# Designing a minibinder for a STAS/SEC14 domain-containing protein

The target is a STAS/SEC14 domain-containing protein from Reyranella sp. CPCC 100927.

Target sequence: MPIKWSVDHNARLVRVLATGAPTTADYAEMIAAIQAEGTVGYRSIIVSRGLSNVPAGDFAAWAETAAARANTAVSGGQIALVPSSDAGREIGAYFIKRLRGRRPCAVFDNVADALAWLGLPPDTPTDPD

Starting binder: SRLRELFERLVELRGSLSPEELVALAAPVAGSEENARDLVRLARALPEEPSEDELFFAIMEFYRRVAERNQ

Structure prediction before any mutation:
Amino acid sequence: MPIKWSVDHNARLVRVLATGAPTTADYAEMIAAIQAEGTVGYRSIIVSRGLSNVPAGDFAAWAETAAARANTAVSGGQIALVPSSDAGREIGAYFIKRLRGRRPCAVFDNVADALAWLGLPPDTPTDPD
Amino acid sequence: SRLRELFERLVELRGSLSPEELVALAAPVAGSEENARDLVRLARALPEEPSEDELFFAIMEFYRRVAERNQ
Repeated sequence: MPIKWSVDHNARLVRVLATGAPTTADYAEMIAAIQAEGTVGYRSIIVSRGLSNVPAGDFAAWAETAAARANTAVSGGQIALVPSSDAGREIGAYFIKRLRGRRPCAVFDNVADALAWLGLPPDTPTDPD
Repeated sequence: SRLRELFERLVELRGSLSPEELVALAAPVAGSEENARDLVRLARALPEEPSEDELFFAIMEFYRRVAERNQ
């Protein structure tokens, strides 16, 4: 599976690791599972290792769907994106535009800056387990 | 991003510069002449006054081609 996640209820944090080319269906499965665990208000950190070759059309439709679901979940939690490539940065910027400012979301060069922005200790685990 | 800014300039200049001139402009940012040629082809293929989505999709196609080349 090209995307892994876990929910840390103690830290109120969703940890996501993208290591391959997630499809629109992979993202939808992840979002449904995370919501089912009761994550309203949780912060999220999404770390990428390698960029997927997501087709642009499919990704644009996914980004609109993901933004709409994030806004309807009354989540409000920060989303920190830590891409590993210039392509990942463009995807992150596009996702932020689709959120339309309804949820705090930012792109970081490294995990340490992302954790600081989230208000979490620097030794917070970010890999899913 | 520097690539996004370059691509927008290529789209702006595609009616004014030759393909060779566009490749020369793109090469320092694209990382290779082959990458620059791909980027120029994608810029030239866009419709007049392309939308934000059309620009994004073209840039994602560029990254897809680069990734396939490096496999």

All structures and binding effects here are computed, not measured in a laboratory.

## Helix 4 and the target's F59

Q: Do F56→R, I59→L and A67→M together reduce the binder's predicted affinity?

A: Yes, it seems to decrease, and no reliable complex emerges. In the binder's helix 4, F56 rests against target F59, I91 and Y94, while I59 and A67 only graze the target. Charging that hydrophobic contact may be costly, but the swaps cannot be separated.

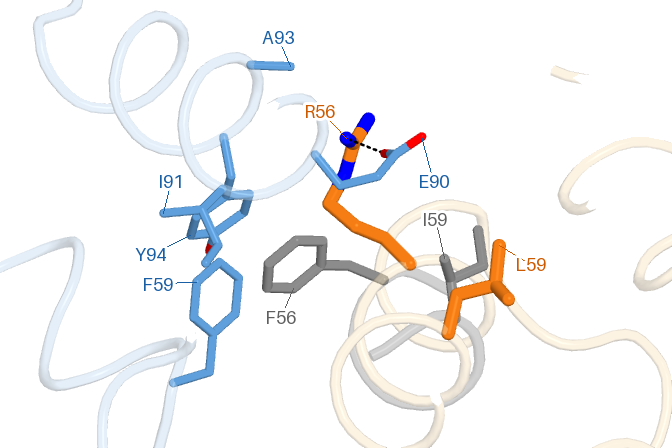
F56→R and I59→L near target F59, E90, I91 and Y94, with old side chains gray, new ones orange and target residues blue. In every panel, a dashed line is a polar contact in that particular model; the discussion ignores those that don't recur across predictions.

Q: Evaluate F57→I: better binder, worse binder, or equivalent?

A: Better, by prediction. Phenylalanine touches target A56; isoleucine touches target A60 instead, and binder M60 gains contact with target F59. The smaller side chain may let the helix settle more snugly. This mutant becomes the running best.

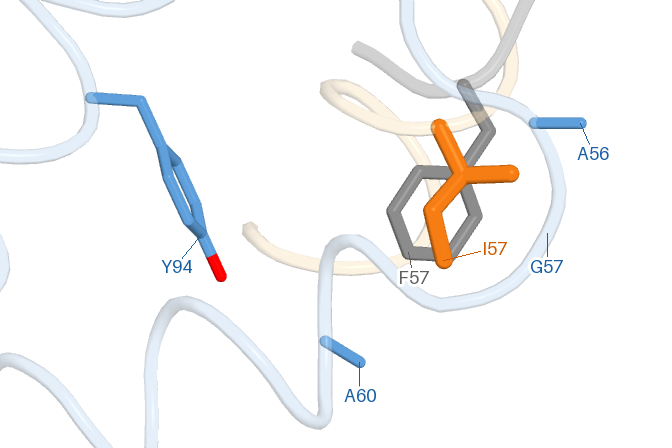
F57→I beside target A56, G57 and A60.

Q: Would I57→W tighten or loosen the modelled grip?

A: Loosen it. Tryptophan trades target A60 for G57 and F59, and binder M60 loses its contact with target F59. Both aromatic residues trail isoleucine, suggesting limited room. I57 stays.

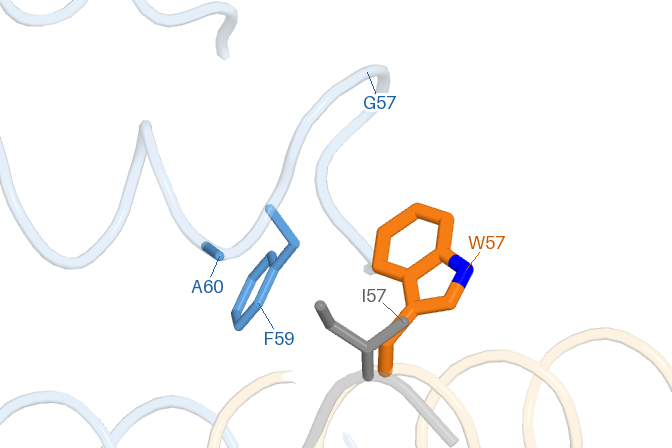
I57→W beside target G57, F59 and A60.

Q: Does E61→R reduce predicted affinity?

A: No, it seems to increase. Glutamate has no lasting partner, whereas arginine lies against target F59. Its long side chain and flat, charged tip probably suit the aromatic ring. R61 joins the running best.

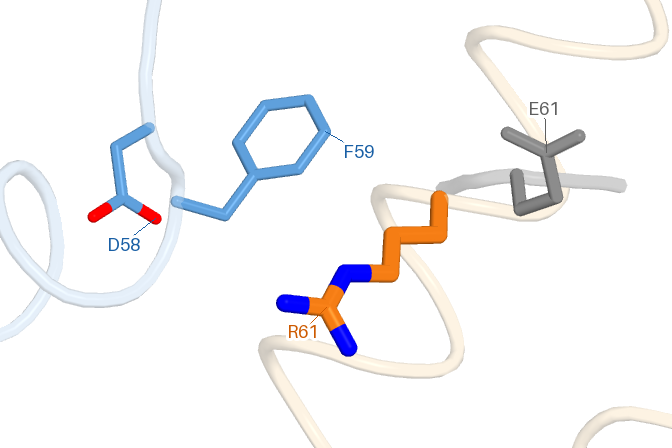
E61→R near target D58 and F59.

Q: Evaluate F56→Y, I57→G and R64→S together: better, worse, or equivalent?

A: Much worse, by prediction, with no dependable binding position. In the running best, F56 nestles among target W62, A63, E90, I91 and Y94, and I57 meets target F59, A60 and A63. Binder R64 covers target V54 and F59 and hydrogen-bonds to the backbone of target P55 and G57. Any of the swaps could disrupt this arrangement, so all are dropped.

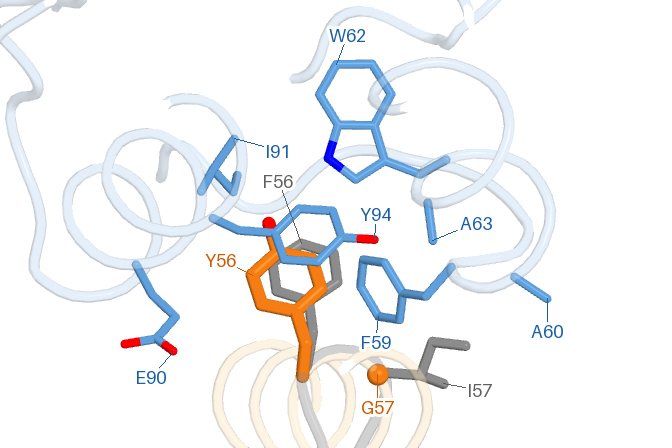
F56→Y and I57→G, overlaid on the earlier design's pose, near target F59, A60, W62 and Y94.

## Along the target's D86–R98 stretch

Q: Would L3→T, E52→Y and Y63→H together tighten or loosen the modelled grip?

A: Tighten it greatly. In the binder's helix 1, L3 has no steady partner, but T3 hydrogen-bonds to target D86 through both side chain and backbone. Binder R2's backbone also bonds to D86, and binder S1 bonds to target E90.

In helix 4, Y52 replaces a salt bridge to target K97 with packing against target Y94 and K97, and binder R4 no longer sits near K97's like charge. H63 keeps tyrosine's contacts with target D86 and A87 but not E90. The credit belongs to the set, which enters the running best.

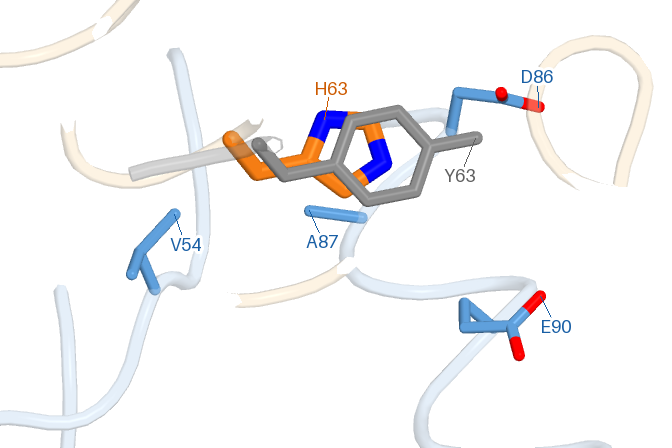
Y63→H near target D86, A87 and E90.

Q: Does S1→R reduce predicted affinity?

A: Yes, it seems to fall. The binder's first residue gives up its hydrogen bond to target E90 and bonds to target D86 through its backbone, while binder R2 and T3 lose their backbone bonds there. Despite its complementary charge, arginine apparently shifts the chain's tip. S1 stays.

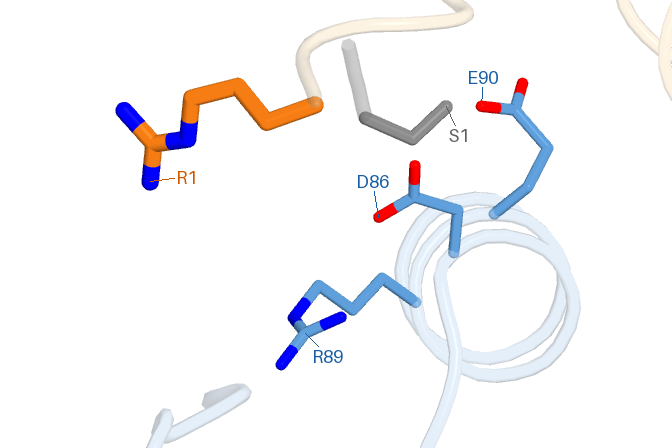
S1→R near target D86, R89 and E90.

Q: Evaluate Y52→L: better, worse, or equivalent?

A: Worse, by prediction. Leucine still touches target Y94 and K97, but binder R2 and T3 lose their bonds to target D86, and binder R4 again approaches K97. Tyrosine's broad ring may help orient the whole binder, so Y52 remains.

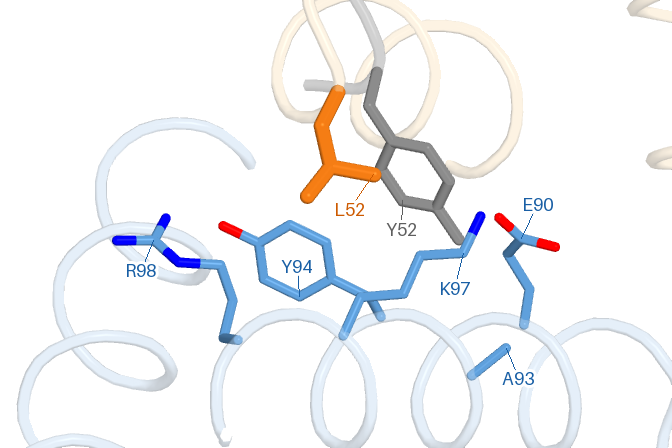
Y52→L beside target Y94 and K97.

Q: Would H63→N tighten or loosen the modelled grip?

A: Loosen it sharply. Asparagine keeps target A87 but loses D86, which binder S1 now touches. Binder F56 slips from target W62, A63 and I91 toward F59, suggesting that histidine's ring helps seat helix 4. H63 stays.

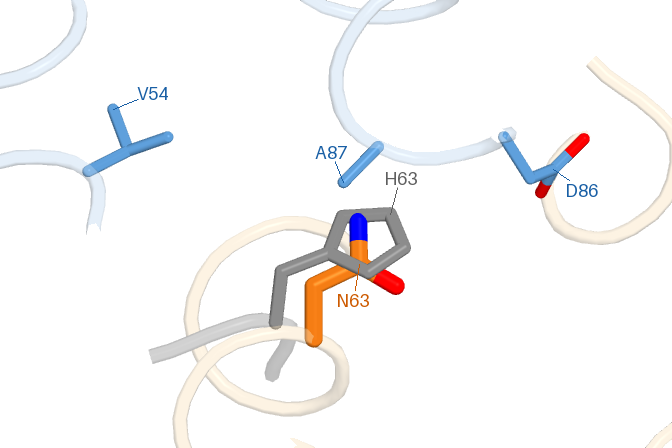
H63→N near target D86 and A87.

Q: Do S1→D, Y52→F and M60→L together reduce predicted affinity?

A: Yes, it seems to plunge, leaving no convincing complex. Aspartate puts a negative charge where serine bonds to target E90. Phenylalanine removes a hydroxyl beside target Y94 and K97, and leucine adds branching where methionine fits against target F59, E90 and I91. The culprit is unclear, and none is kept.

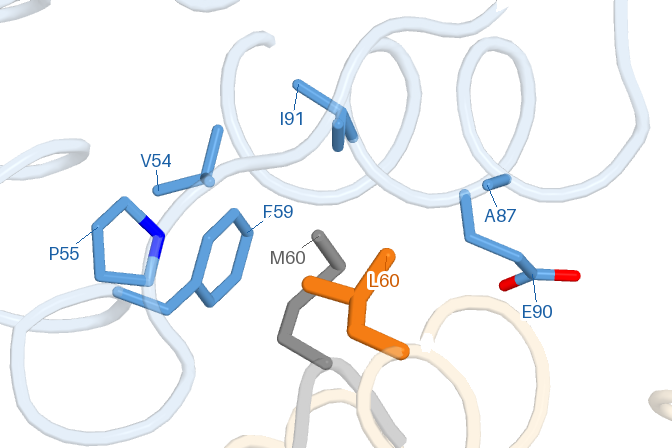
M60→L near target F59, E90 and I91.

## The target's V54–G57 loop and D86

Q: Evaluate R64→Y: better, worse, or equivalent?

A: Worse, by prediction. Tyrosine preserves packing on target V54 and F59 but loses the hydrogen bonds to the backbone of target P55 and G57. Arginine's several donors probably serve that loop better, and R64 stays.

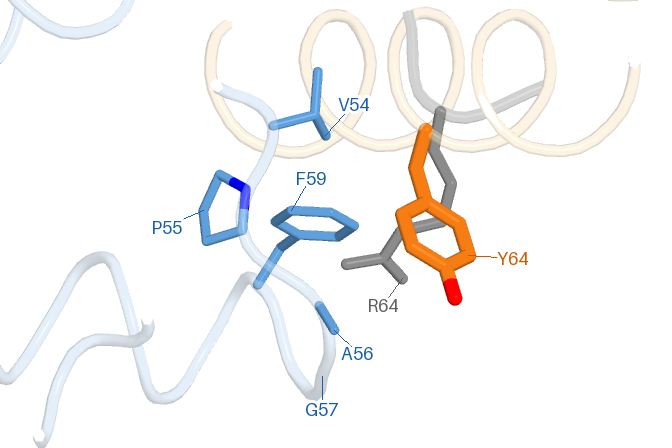
R64→Y beside target V54, P55, G57 and F59.

Q: Would T3→E tighten or loosen the modelled grip?

A: Loosen it greatly. Threonine's hydrogen bonds to target D86 give way to neighboring negative charges, and binder R2's backbone bond goes too. Repulsion is the likely cause. T3 remains.

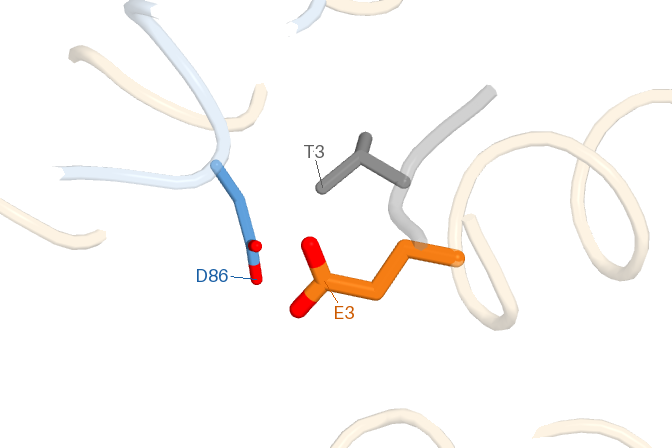
T3→E beside target D86.

Q: Do T3→L, Y52→E and I57→F together reduce predicted affinity?

A: Yes, steeply, and the model cannot place the binder with confidence. These swaps restore starting residues, removing the hydroxyl that bonds to target D86, the ring against target Y94 and K97, and the compact side chain against target F59 and A60. Their separate costs are unknown, and the running best stands.

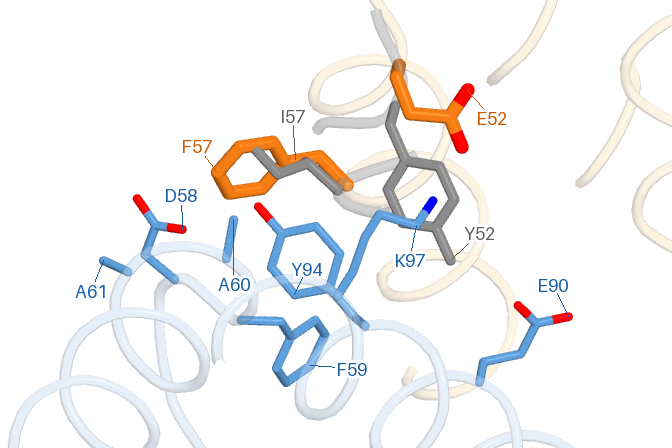
I57→F and Y52→E near target F59, A60, Y94 and K97.

## The middle of helix 4

Q: Evaluate R2→L, F56→R and M60→L together: better, worse, or equivalent?

A: Much worse, by prediction, with no trustworthy pose. Binder R2 bonds to target D86 through its backbone, which leucine could in principle still do. Changing binder F56 and M60, which both touch target E90 and I91, seems more disruptive, though this mutant cannot show that. It is set aside.

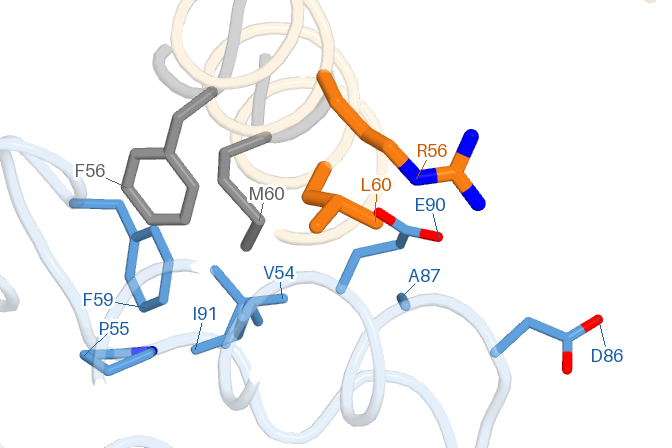
M60→L and F56→R near target F59, E90 and I91.

Q: Would F56→L tighten or loosen the modelled grip?

A: Loosen it drastically; this swap alone leaves no credible complex. Leucine is hydrophobic but probably lacks the ring's size and flat shape for spanning target W62, A63, E90, I91 and Y94. F56 stays.

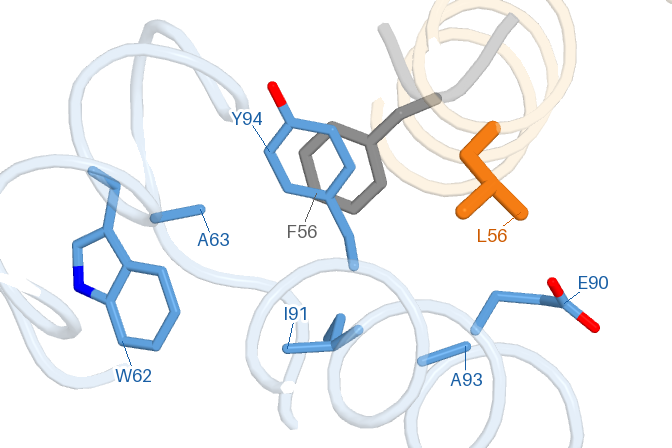
F56→L among target W62, A63, E90, I91 and Y94.

Q: Do M60→A, H63→Y and R64→K together reduce predicted affinity?

A: Yes, severely, and the binding position becomes uncertain. Alanine lacks methionine's reach toward target F59 and I91, tyrosine adds bulk beside target D86 and A87, and lysine offers the target's loop fewer donors. Any of these could matter, and none carries forward.

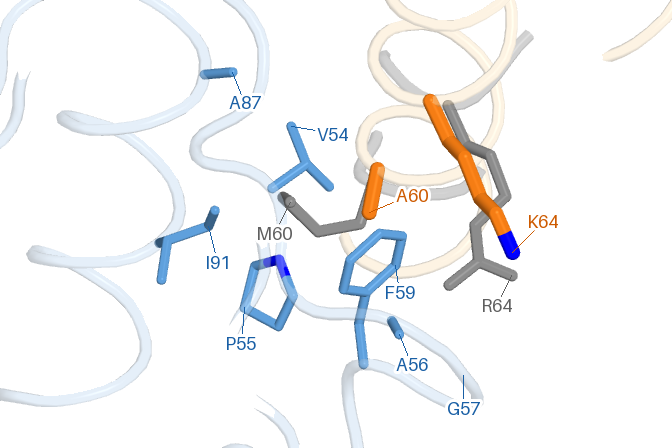
R64→K and M60→A near target P55, G57, F59 and I91.

Q: Evaluate I59→L: better, worse, or equivalent?

A: Worse, by prediction. Both residues touch target E90, and binder M60 gains target V54, but binder R2 and T3 lose their backbone bonds to target D86. The local contact does not explain this distant change. I59 stays.

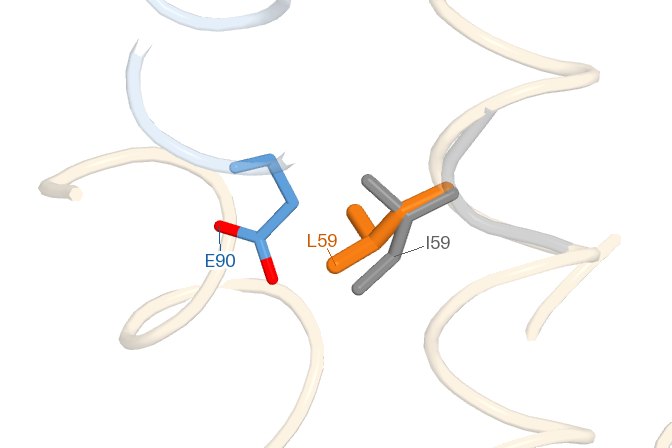
I59→L beside target E90.

## The whole interface

The best design overall carries L3→T, E52→Y, F57→I, E61→R and Y63→H. It is predicted to bind far better than the starting design, with a confidently modelled interface.

Final binder: SRTRELFERLVELRGSLSPEELVALAAPVAGSEENARDLVRLARALPEEPSYDELFIAIMRFHRRVAERNQ

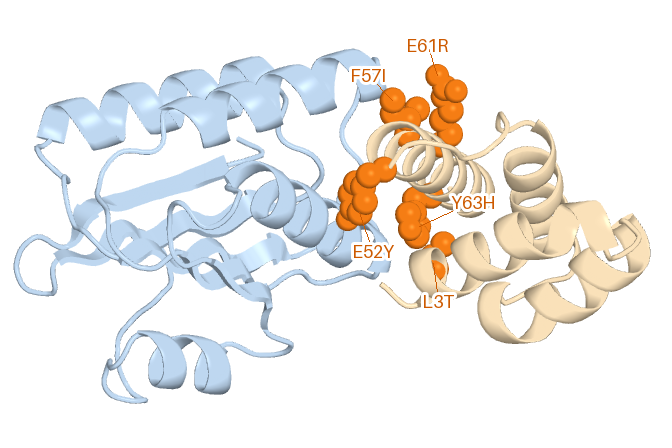
The final complex, with the target pale blue, the binder pale orange and side chains that differ from the start as orange spheres.

The predictions favor a hydrophobic center, with phenylalanine at binder position 56 against target W62, I91 and Y94. Around target F59, they favor compact isoleucine at binder position 57 and arginines at 61 and 64, the latter also bonding to the target's loop. Binder M60 shares this surface, though it is never swapped alone.

At the edges, they favor small hydroxyl-bearing residues at binder positions 1 and 3 for target E90 and D86, histidine at 63 against D86 and A87, and tyrosine at 52 against Y94 and K97. Binder D53, never varied, hydrogen-bonds to target Y94 and forms a salt bridge with target R98.

They disfavor a negative charge at binder position 3, arginine at 1, aromatic bulk at 57, tyrosine at 64, and smaller replacements for the rings at 52, 56 and 63. Even leucine for isoleucine at 59 is predicted to weaken binding.